Scientist: A tryptophan just ahead of the Cys-Gly-Pro-Cys motif marks this site on our target, a thioredoxin domain-containing protein from the Bacteroidota/Chlorobiota group.

The target sequence is: MKKIMALVVLLVVFSQAPAQNQLIRKVKINDLMKIIDTSSVPLVVNFWASWCGPCIREIPWFEKSVAAFRDQKVKLLLVSMDFAEDYPKVIADFAKKNKYTSTIVWLDETNADLFCPKIDQQWDGAIPVTLMVNKKKNYRKFFGQQLPEERLLLELKALTAQ

The starting minibinder, 71 residues long, is: DEELEELEEEAAEAFEELEEEVEEIEENGASAAEIDALQKKMRKVDKRFNRLPGFDHNAFTFLVMRLMKFA

Here is the predicted structure of the unmutated complex.
């Protein structure tokens, strides 16, 4: 019972595996702050969720606009605020369907009173919001509202200005 | 336009109901099943009304984040 046993074991093992999706890192707020504070490049941090209509509408022009600043090495980090039950599968499937190419992490926090002030004191947890940082320029700016594409391009110029 | 006004009234009523449900949870707590049901209700409200000019999406997403504290 040589080849049949090996085949059966293989089929049984794989029957429980979900479809392969993009791996999305789970982060706590302190892990996220470490990513932000140690970035050697200009970083755009966009907070979104798959259930957030205005978030979903702005992400395509965020990806397009940040890609236009590739020579200035600007990176886009998409921080998912999706519910725990949607991690990782719903988030990954959504990003794949919508062809998101930027790095995605999932923020594993539930208490906005504790994590929001680490991003900005004025943030109450509403999304979308954006944080832009450039450590080399001592640049930090928070946007508590959706950023229209024209405004986003202006702010990216400021982020990267000499 | 009468249809837009009716939809905006419907959205305002849905938002007020969600806000009352969140306030009840903030005061008295809720089971995981009750929180999950309210989250699903919130997704439906967003899907129906998020493109409506009179729908205050910032207030809505803040309300969702208030609920997440209990998830």
């Amino acid at each position: 019972m040589k080849k049949i046993m090996a085949l059966v074991v293989l089929l049984v093992v794989f029957s429980q595996a979900p479809a392969q999706n993009q791996l999305i890192r789970k982060v706590k707020i302190n892990d996220l702050m470490k990513i932000i504070d140690t970035s050697s490049v200009p970083l755009v941090v966009n907070f979104w969720a798959s259930w957030c209509g205005p978030c979903i509408r702005e992400i395509p022009w965020f990806e397009k606009s940040v890609a236009a600043f590739r020579d200035q090495k600007v990176k886009l980090l998409l921080v998912s605020m999706d519910f725990a039950e949607d991690y990782p599968k719903v988030i990954a499937d959504f990003a794949k369907k919508n062809k998101y190419t930027s790095t995605i992490v999932w923020l594993d926090e539930t208490n906005a009173d504790l994590f929001c002030p680490k991003i900005d004191q004025q943030w109450d947890g509403a999304i979308p919001v954006t944080l832009m940082v450039n450590k080399k320029k001592n640049y930090r700016k928070f946007f508590g509202q959706q950023l229209p594409e024209e405004r986003l391009l202006l702010e990216l110029k400021a982020l990267t200005a000499q | 336009d009468e249809e837009l006004e009716e939809l905006e009234e419907e959205a305002a009523e849905a938002f007020e109901e969600l806000e009352e449900e969140v306030e009840e949870i903030e005061e008295n707590g809720a089971s995981a099943a009750e929180i999950d049901a309210l989250q699903k209700k919130m997704r439906k409200v967003d899907k129906r009304f998020n493109r409506l000019p009179g729908f205050d999406h910032n207030a809505f997403t803040f309300l969702v984040m208030r609920l997440m504290k209990f998830a």

How do they meet?

Colleague: Every structure and binding effect here is computed, not measured. The binder's second and third helices lie against that tryptophan, Trp51, and the target's Phe83. Around them the target presents a positive Arg57 and the acidic Glu85, Asp86, Asp113 and Asp124. Each step mutates the best design so far, the incumbent, and is compared with it.

Scientist: What does Asn50→Leu do, in the loop between those helices?

Colleague: Predicted binding is weaker. The binder's Asn50 hydrogen-bonds to target Arg57 through both backbone and side chain. The variant cannot be placed reliably, so leucine's lack of a polar side chain is only a plausible cause.

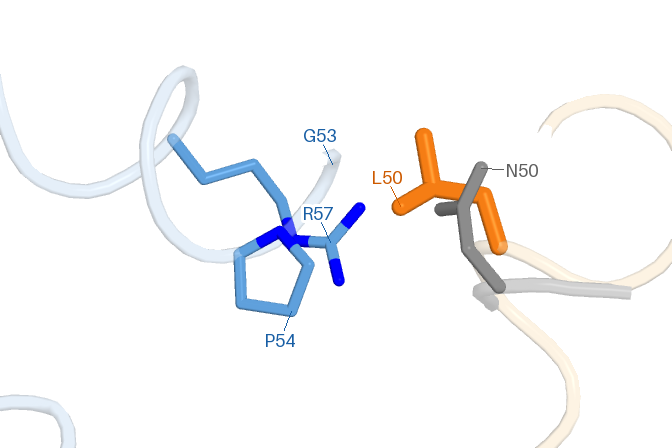
Asn50→Leu is laid onto the earlier pose near target Gly53, Pro54 and Arg57, with the old side chain gray, the new one orange and target residues blue. These views use one predicted model apiece and draw its polar contacts as dashes; some don't hold up in repeat predictions, and the text doesn't count them.

Scientist: And Asn50→Asp + Ala71→Gln?

Colleague: Predicted binding is stronger, and this becomes the incumbent. Asp50 keeps the backbone hydrogen bond to target Arg57, adds a salt bridge to it and rests against target Gly53. The terminal Gln71 only grazes the target, as alanine does. The charge pair is the likelier contributor, but the mutations arrive together.

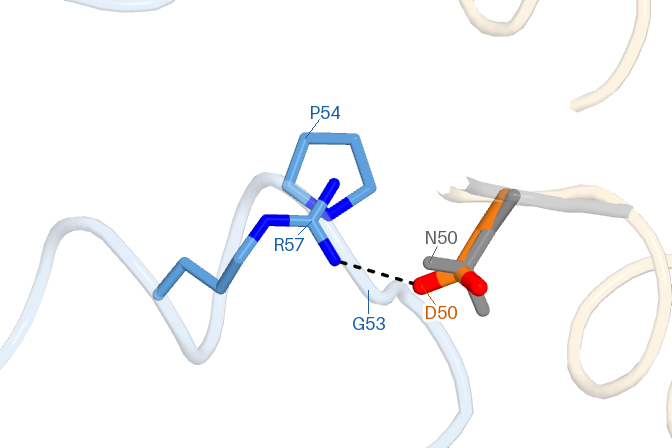
Asn50→Asp is shown with target Gly53, Pro54 and Arg57.

Scientist: What about Asp50→Arg?

Colleague: That is expected to hurt. The bonds to target Arg57 vanish, and the new arginine merely brushes target Ser50 and Ile56. Binder Arg51 and His57 also lose contacts, though Asp46 gains one. Repulsion from Arg57 is a reasonable inference.

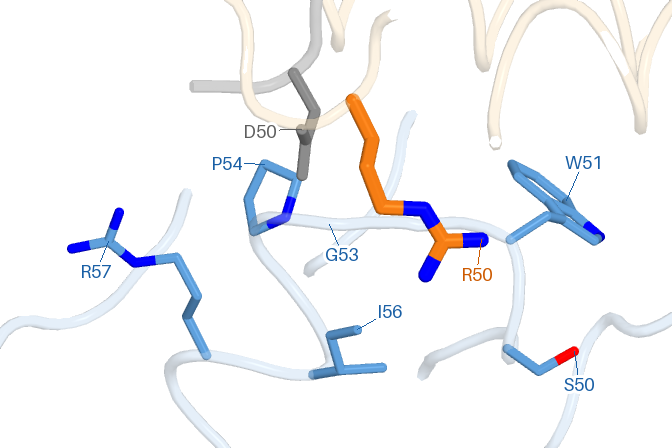
Asp50→Arg appears near target Ser50, Ile56 and Arg57.

Scientist: How does Arg51→Asp + Gln71→Trp fare?

Colleague: Predicted binding is far weaker. In the incumbent, the binder's loop residue Arg51 lies against target Arg57, while Gln71 skims target Phe83, Ala84 and Thr110. The variant has no trustworthy arrangement on the target, and neither mutation can be singled out.

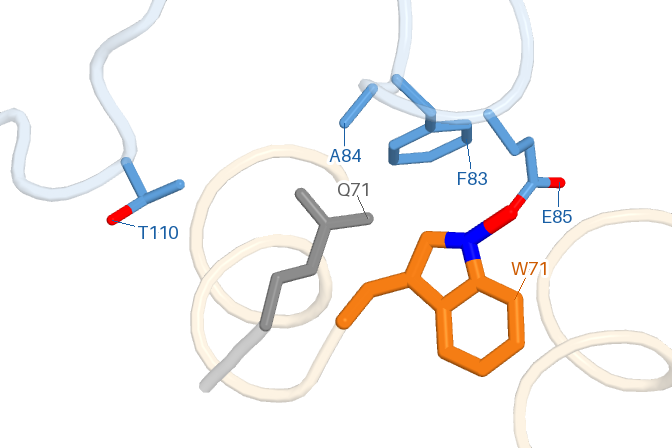
Gln71→Trp is shown with target Phe83, Ala84, Glu85 and Thr110.

Scientist: And Gln39→Ile, in the second helix?

Colleague: Predicted binding is about the same, so Gln39 stays. Both side chains lean on target Phe83, and a more hydrophobic one apparently adds little.

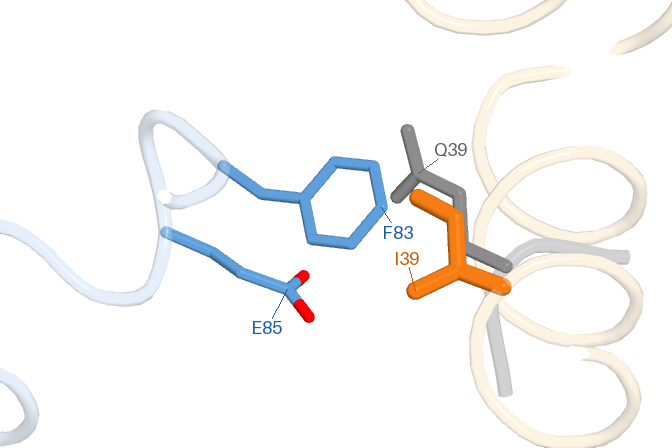
Gln39→Ile appears beside target Phe83 and Glu85.

Scientist: What happens with Arg51→Asn + Met65→Arg?

Colleague: The pair is expected to hurt. Asn51 hydrogen-bonds to target Arg57 instead of lying against it. In the third helix, Met65 touches target Trp51, Met81, Gly125 and Ile127, whereas arginine keeps only Gly125. Binder Lys69 also loses its backbone bond to target Thr110. A charge may suit that nonpolar patch poorly, but either mutation could be responsible.

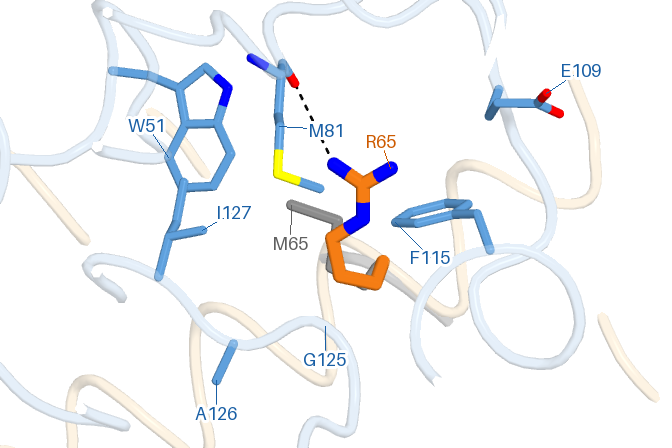
Met65→Arg is shown among target Trp51, Met81, Gly125 and Ile127.

Scientist: What does Arg51→Gly do alone?

Colleague: Predicted binding is weaker. Glycine removes a positive charge near target Arg57 but hardly reaches that residue, and new contacts from binder Arg43 and Gln71 do not compensate. Arginine's packing may outweigh the repulsion, or glycine may loosen the loop.

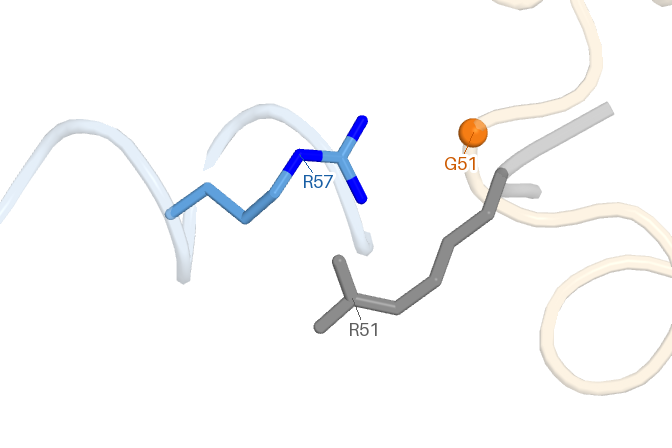
Arg51→Gly appears beside target Arg57.

Scientist: And Phe62→Arg, in the third helix?

Colleague: Predicted binding is far stronger, making this the incumbent. Phenylalanine sets an uncharged ring against target Asp124. Arginine keeps that contact, adds a salt bridge and reaches target Ala126. Elsewhere, binder Gln71 gains a hydrogen bond to the backbone of target Ala84, and binder His57 loses touch with target Cys52. Giving the acid a positive partner probably explains the gain.

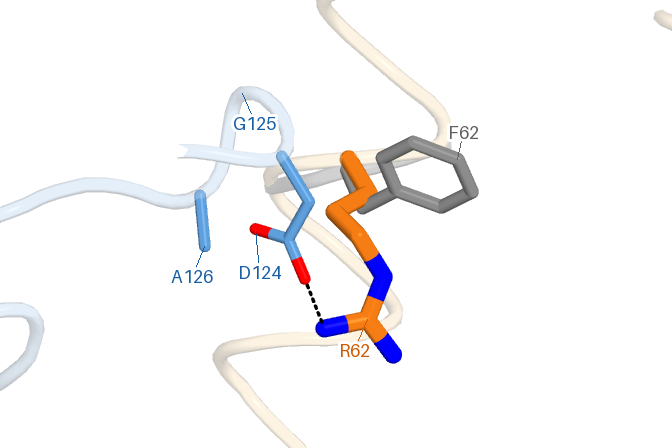
Phe62→Arg is shown with target Asp124, Gly125 and Ala126.

Scientist: How about Arg43→Gly, in the second helix?

Colleague: It is expected to hurt. Arg43 lies against target Phe83 and forms salt bridges with Glu85 and Asp86, while glycine makes no lasting contact. Glycine also tends to destabilize helices, which may add to the cost.

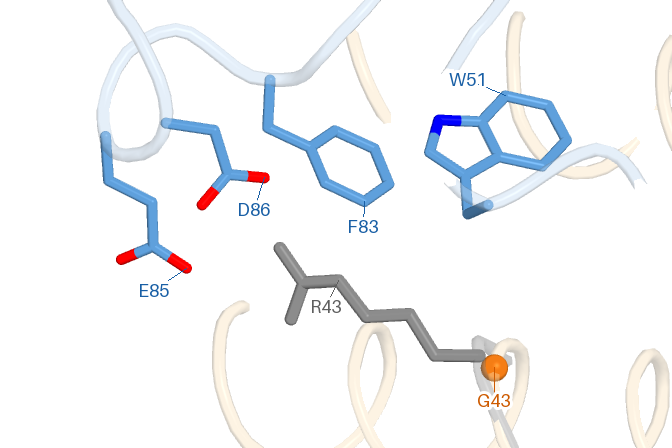
Arg43→Gly appears near target Trp51, Phe83, Glu85 and Asp86.

Scientist: What about Arg51→Asp by itself?

Colleague: Predicted binding is weaker. Despite its opposite charge, aspartate scarcely meets target Arg57, although binder Asp50 regains a backbone hydrogen bond there that the incumbent lacks. Taken with glycine, this suggests that reach and packing matter more than charge at this position.

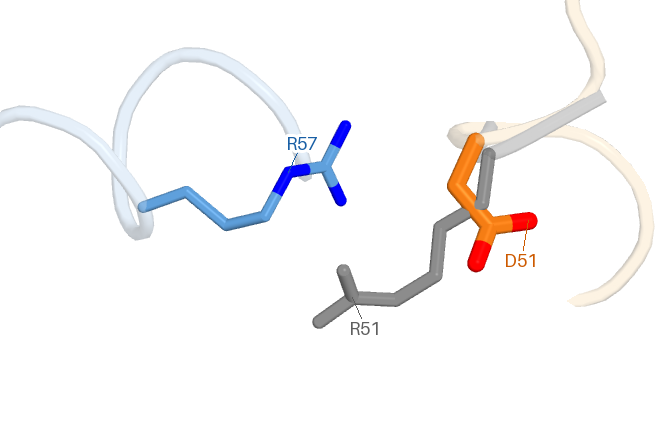
Arg51→Asp is shown beside target Arg57.

Scientist: And Asp50→Lys + Arg62→Leu?

Colleague: That step is expected to hurt badly. It removes the binder's salt-bridge partners for target Arg57 and Asp124, and no dependable model of the complex emerges. Losing both pairs is a plausible cause, with each mutation's share unknown.

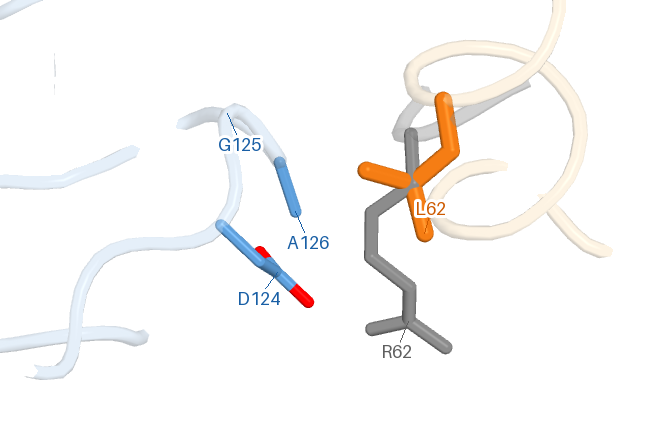
Arg62→Leu appears with target Asp124, Gly125 and Ala126.

Scientist: What does Val64→Met + Lys69→Thr do in the third helix?

Colleague: Predicted binding is weaker. Methionine touches target Trp51 and Phe83, as valine does. Threonine hydrogen-bonds to the backbone of target Thr110 but lacks lysine's contact with Asn111 and salt bridge to Asp113. Binder Arg43 also loses target Phe83 and Glu85, while binder Gln39 picks up a hydrogen bond to Glu85. The lost salt bridges may matter, but neither mutation is isolated.

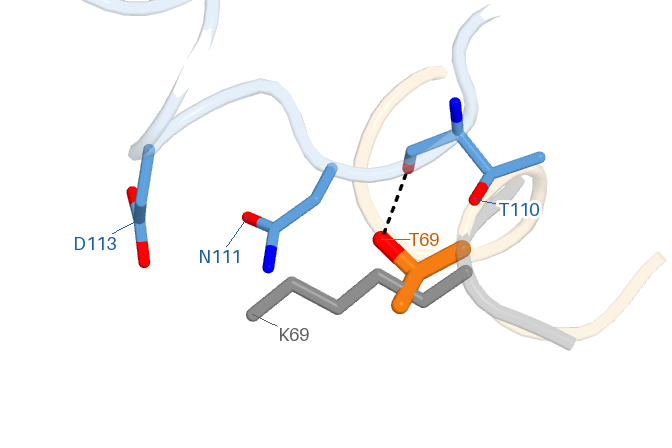
Lys69→Thr is shown with target Thr110, Asn111 and Asp113.

Scientist: How does Arg43→Lys fare?

Colleague: It is expected to help, and joins the incumbent. Lysine keeps target Phe83 and the salt bridge to Asp86, gives up Glu85 and gains Trp51. Binder Asp46 now meets target Trp51 and Cys52, while binder Met65 loses Trp51. With the charge unchanged, a better fit around the tryptophan may be the reason.

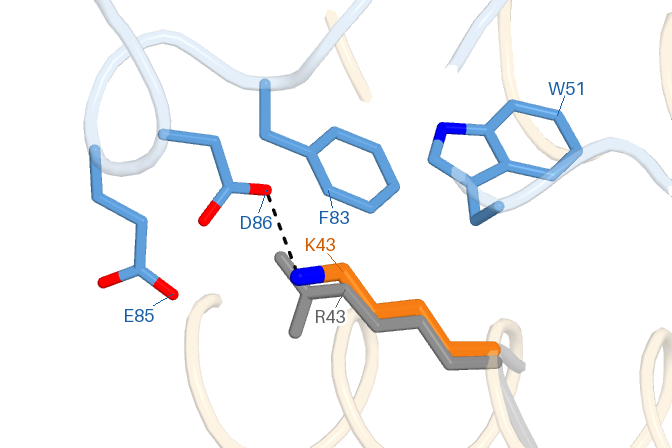
Arg43→Lys appears near target Trp51, Phe83, Glu85 and Asp86.

Scientist: And His57→Phe, early in the third helix?

Colleague: Predicted binding is weaker. Phenylalanine keeps histidine's contact with target Pro54 and adds target Cys52, which binder Asp46 loses. That exchange does not clearly explain the drop.

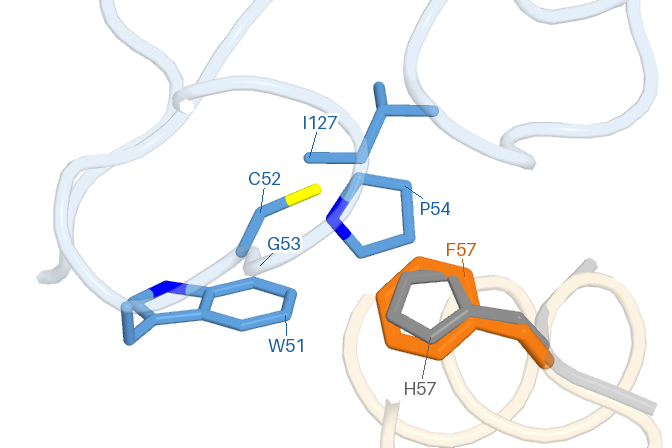
His57→Phe is shown with target Trp51, Cys52 and Pro54.

Scientist: What about Leu4→Ile + Asp46→Phe?

Colleague: Together they are expected to hurt. Binder position 4, in the first helix, makes no stable target contact either way. In the second helix, Phe46 keeps target Trp51 and Cys52 and adds Pro54, but loses aspartate's hydrogen bond to the backbone of Gly53. That bond may be worth more than extra packing, though an effect of Ile4 on the fold cannot be excluded.

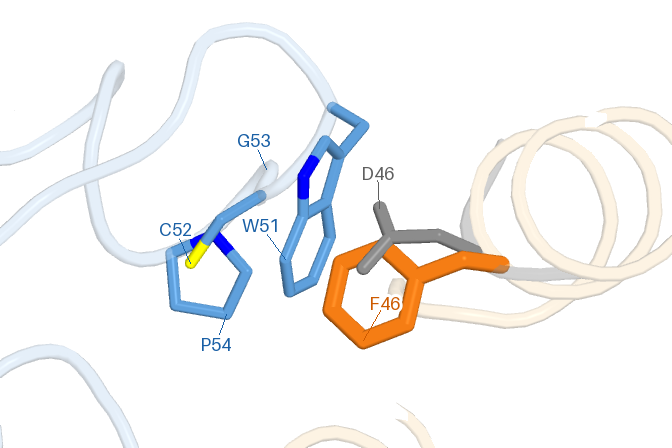
Asp46→Phe appears with target Trp51, Cys52, Gly53 and Pro54.

Scientist: And Met65→Gln?

Colleague: Predicted binding is essentially unchanged, and Met65 stays. Glutamine keeps target Gly125 but loses Met81 and Ile127, so those hydrophobic contacts seem dispensable in this incumbent.

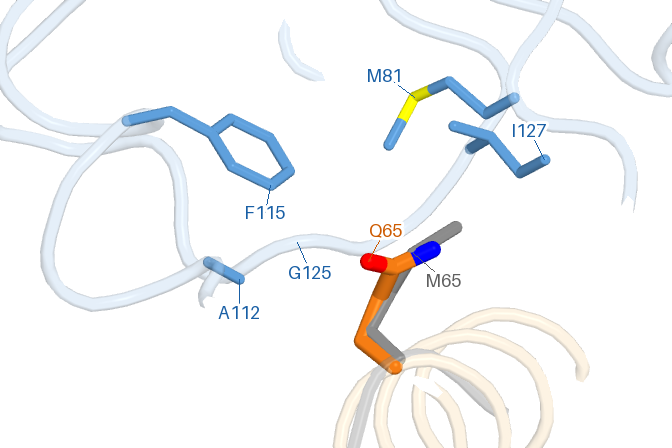
Met65→Gln is shown near target Met81, Gly125 and Ile127.

Scientist: What does Lys40→Gln + His57→Asn do?

Colleague: It is expected to make little difference, so the incumbent stands. In the second helix, Gln40 replaces a salt bridge to target Glu85 with a hydrogen bond, and Asn57 still rests on target Pro54. Binder Asp46 loses target Cys52 here too, so that loss alone is unlikely to explain the His57→Phe result.

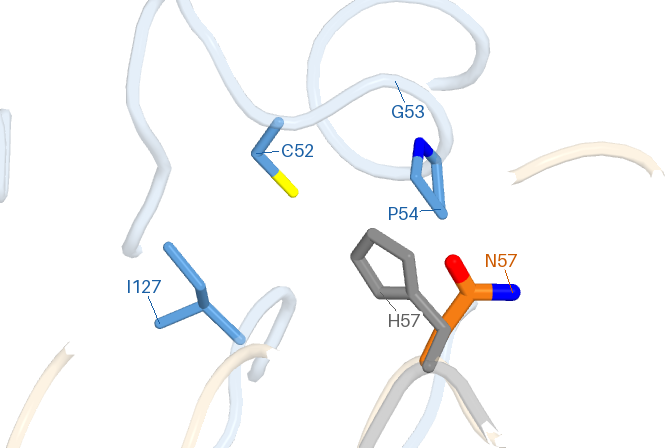
His57→Asn appears with target Cys52, Gly53, Pro54 and Ile127.

Scientist: Which design ranks highest overall?

Colleague: The one carrying Arg43→Lys + Asn50→Asp + Phe62→Arg + Ala71→Gln. Its predicted binding is far stronger than the starting design's, and its interface is modelled with confidence.

Its sequence is: DEELEELEEEAAEAFEELEEEVEEIEENGASAAEIDALQKKMKKVDKRFDRLPGFDHNAFTRLVMRLMKFQ

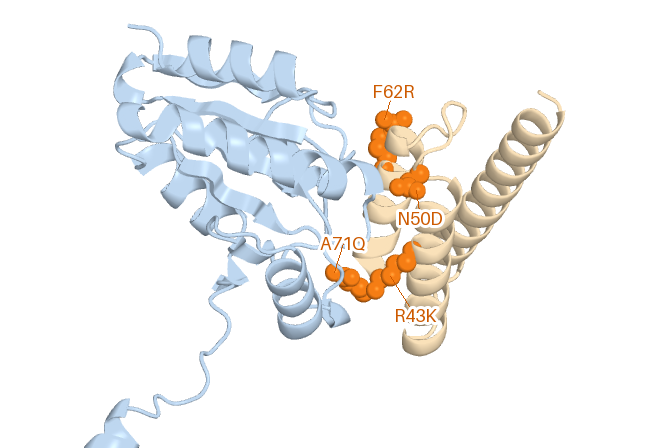
The whole final complex is shown with the target pale blue, the binder pale orange and the side chains that differ from the start as orange spheres.

Scientist: So what does this target want from a binder?

Colleague: The predictions favor matched charges around a packed center. The clearest case is arginine at binder position 62, facing target Asp124. They also favor lysine at 43, against target Trp51, Phe83 and Asp86, and aspartate at 50, facing target Arg57. Paired mutations give less certain support to binder Asp46, bonded to the backbone of target Gly53, and binder Lys69, facing target Asp113.

In the center, binder Thr61, Val64 and Met68 cover target Trp51 and Phe83 between them, with Thr61 also bonding to the backbone of target Ile127, though no step isolates their worth. Binder positions 39, 40 and 65 tolerate some change, and 57 appears to accept asparagine.

The predictions favor keeping the long Arg51 over glycine or aspartate, despite the like charge nearby. They also favor avoiding leucine or a positive charge at binder position 50, glycine at 43, and phenylalanine at 57, 62 and probably 46.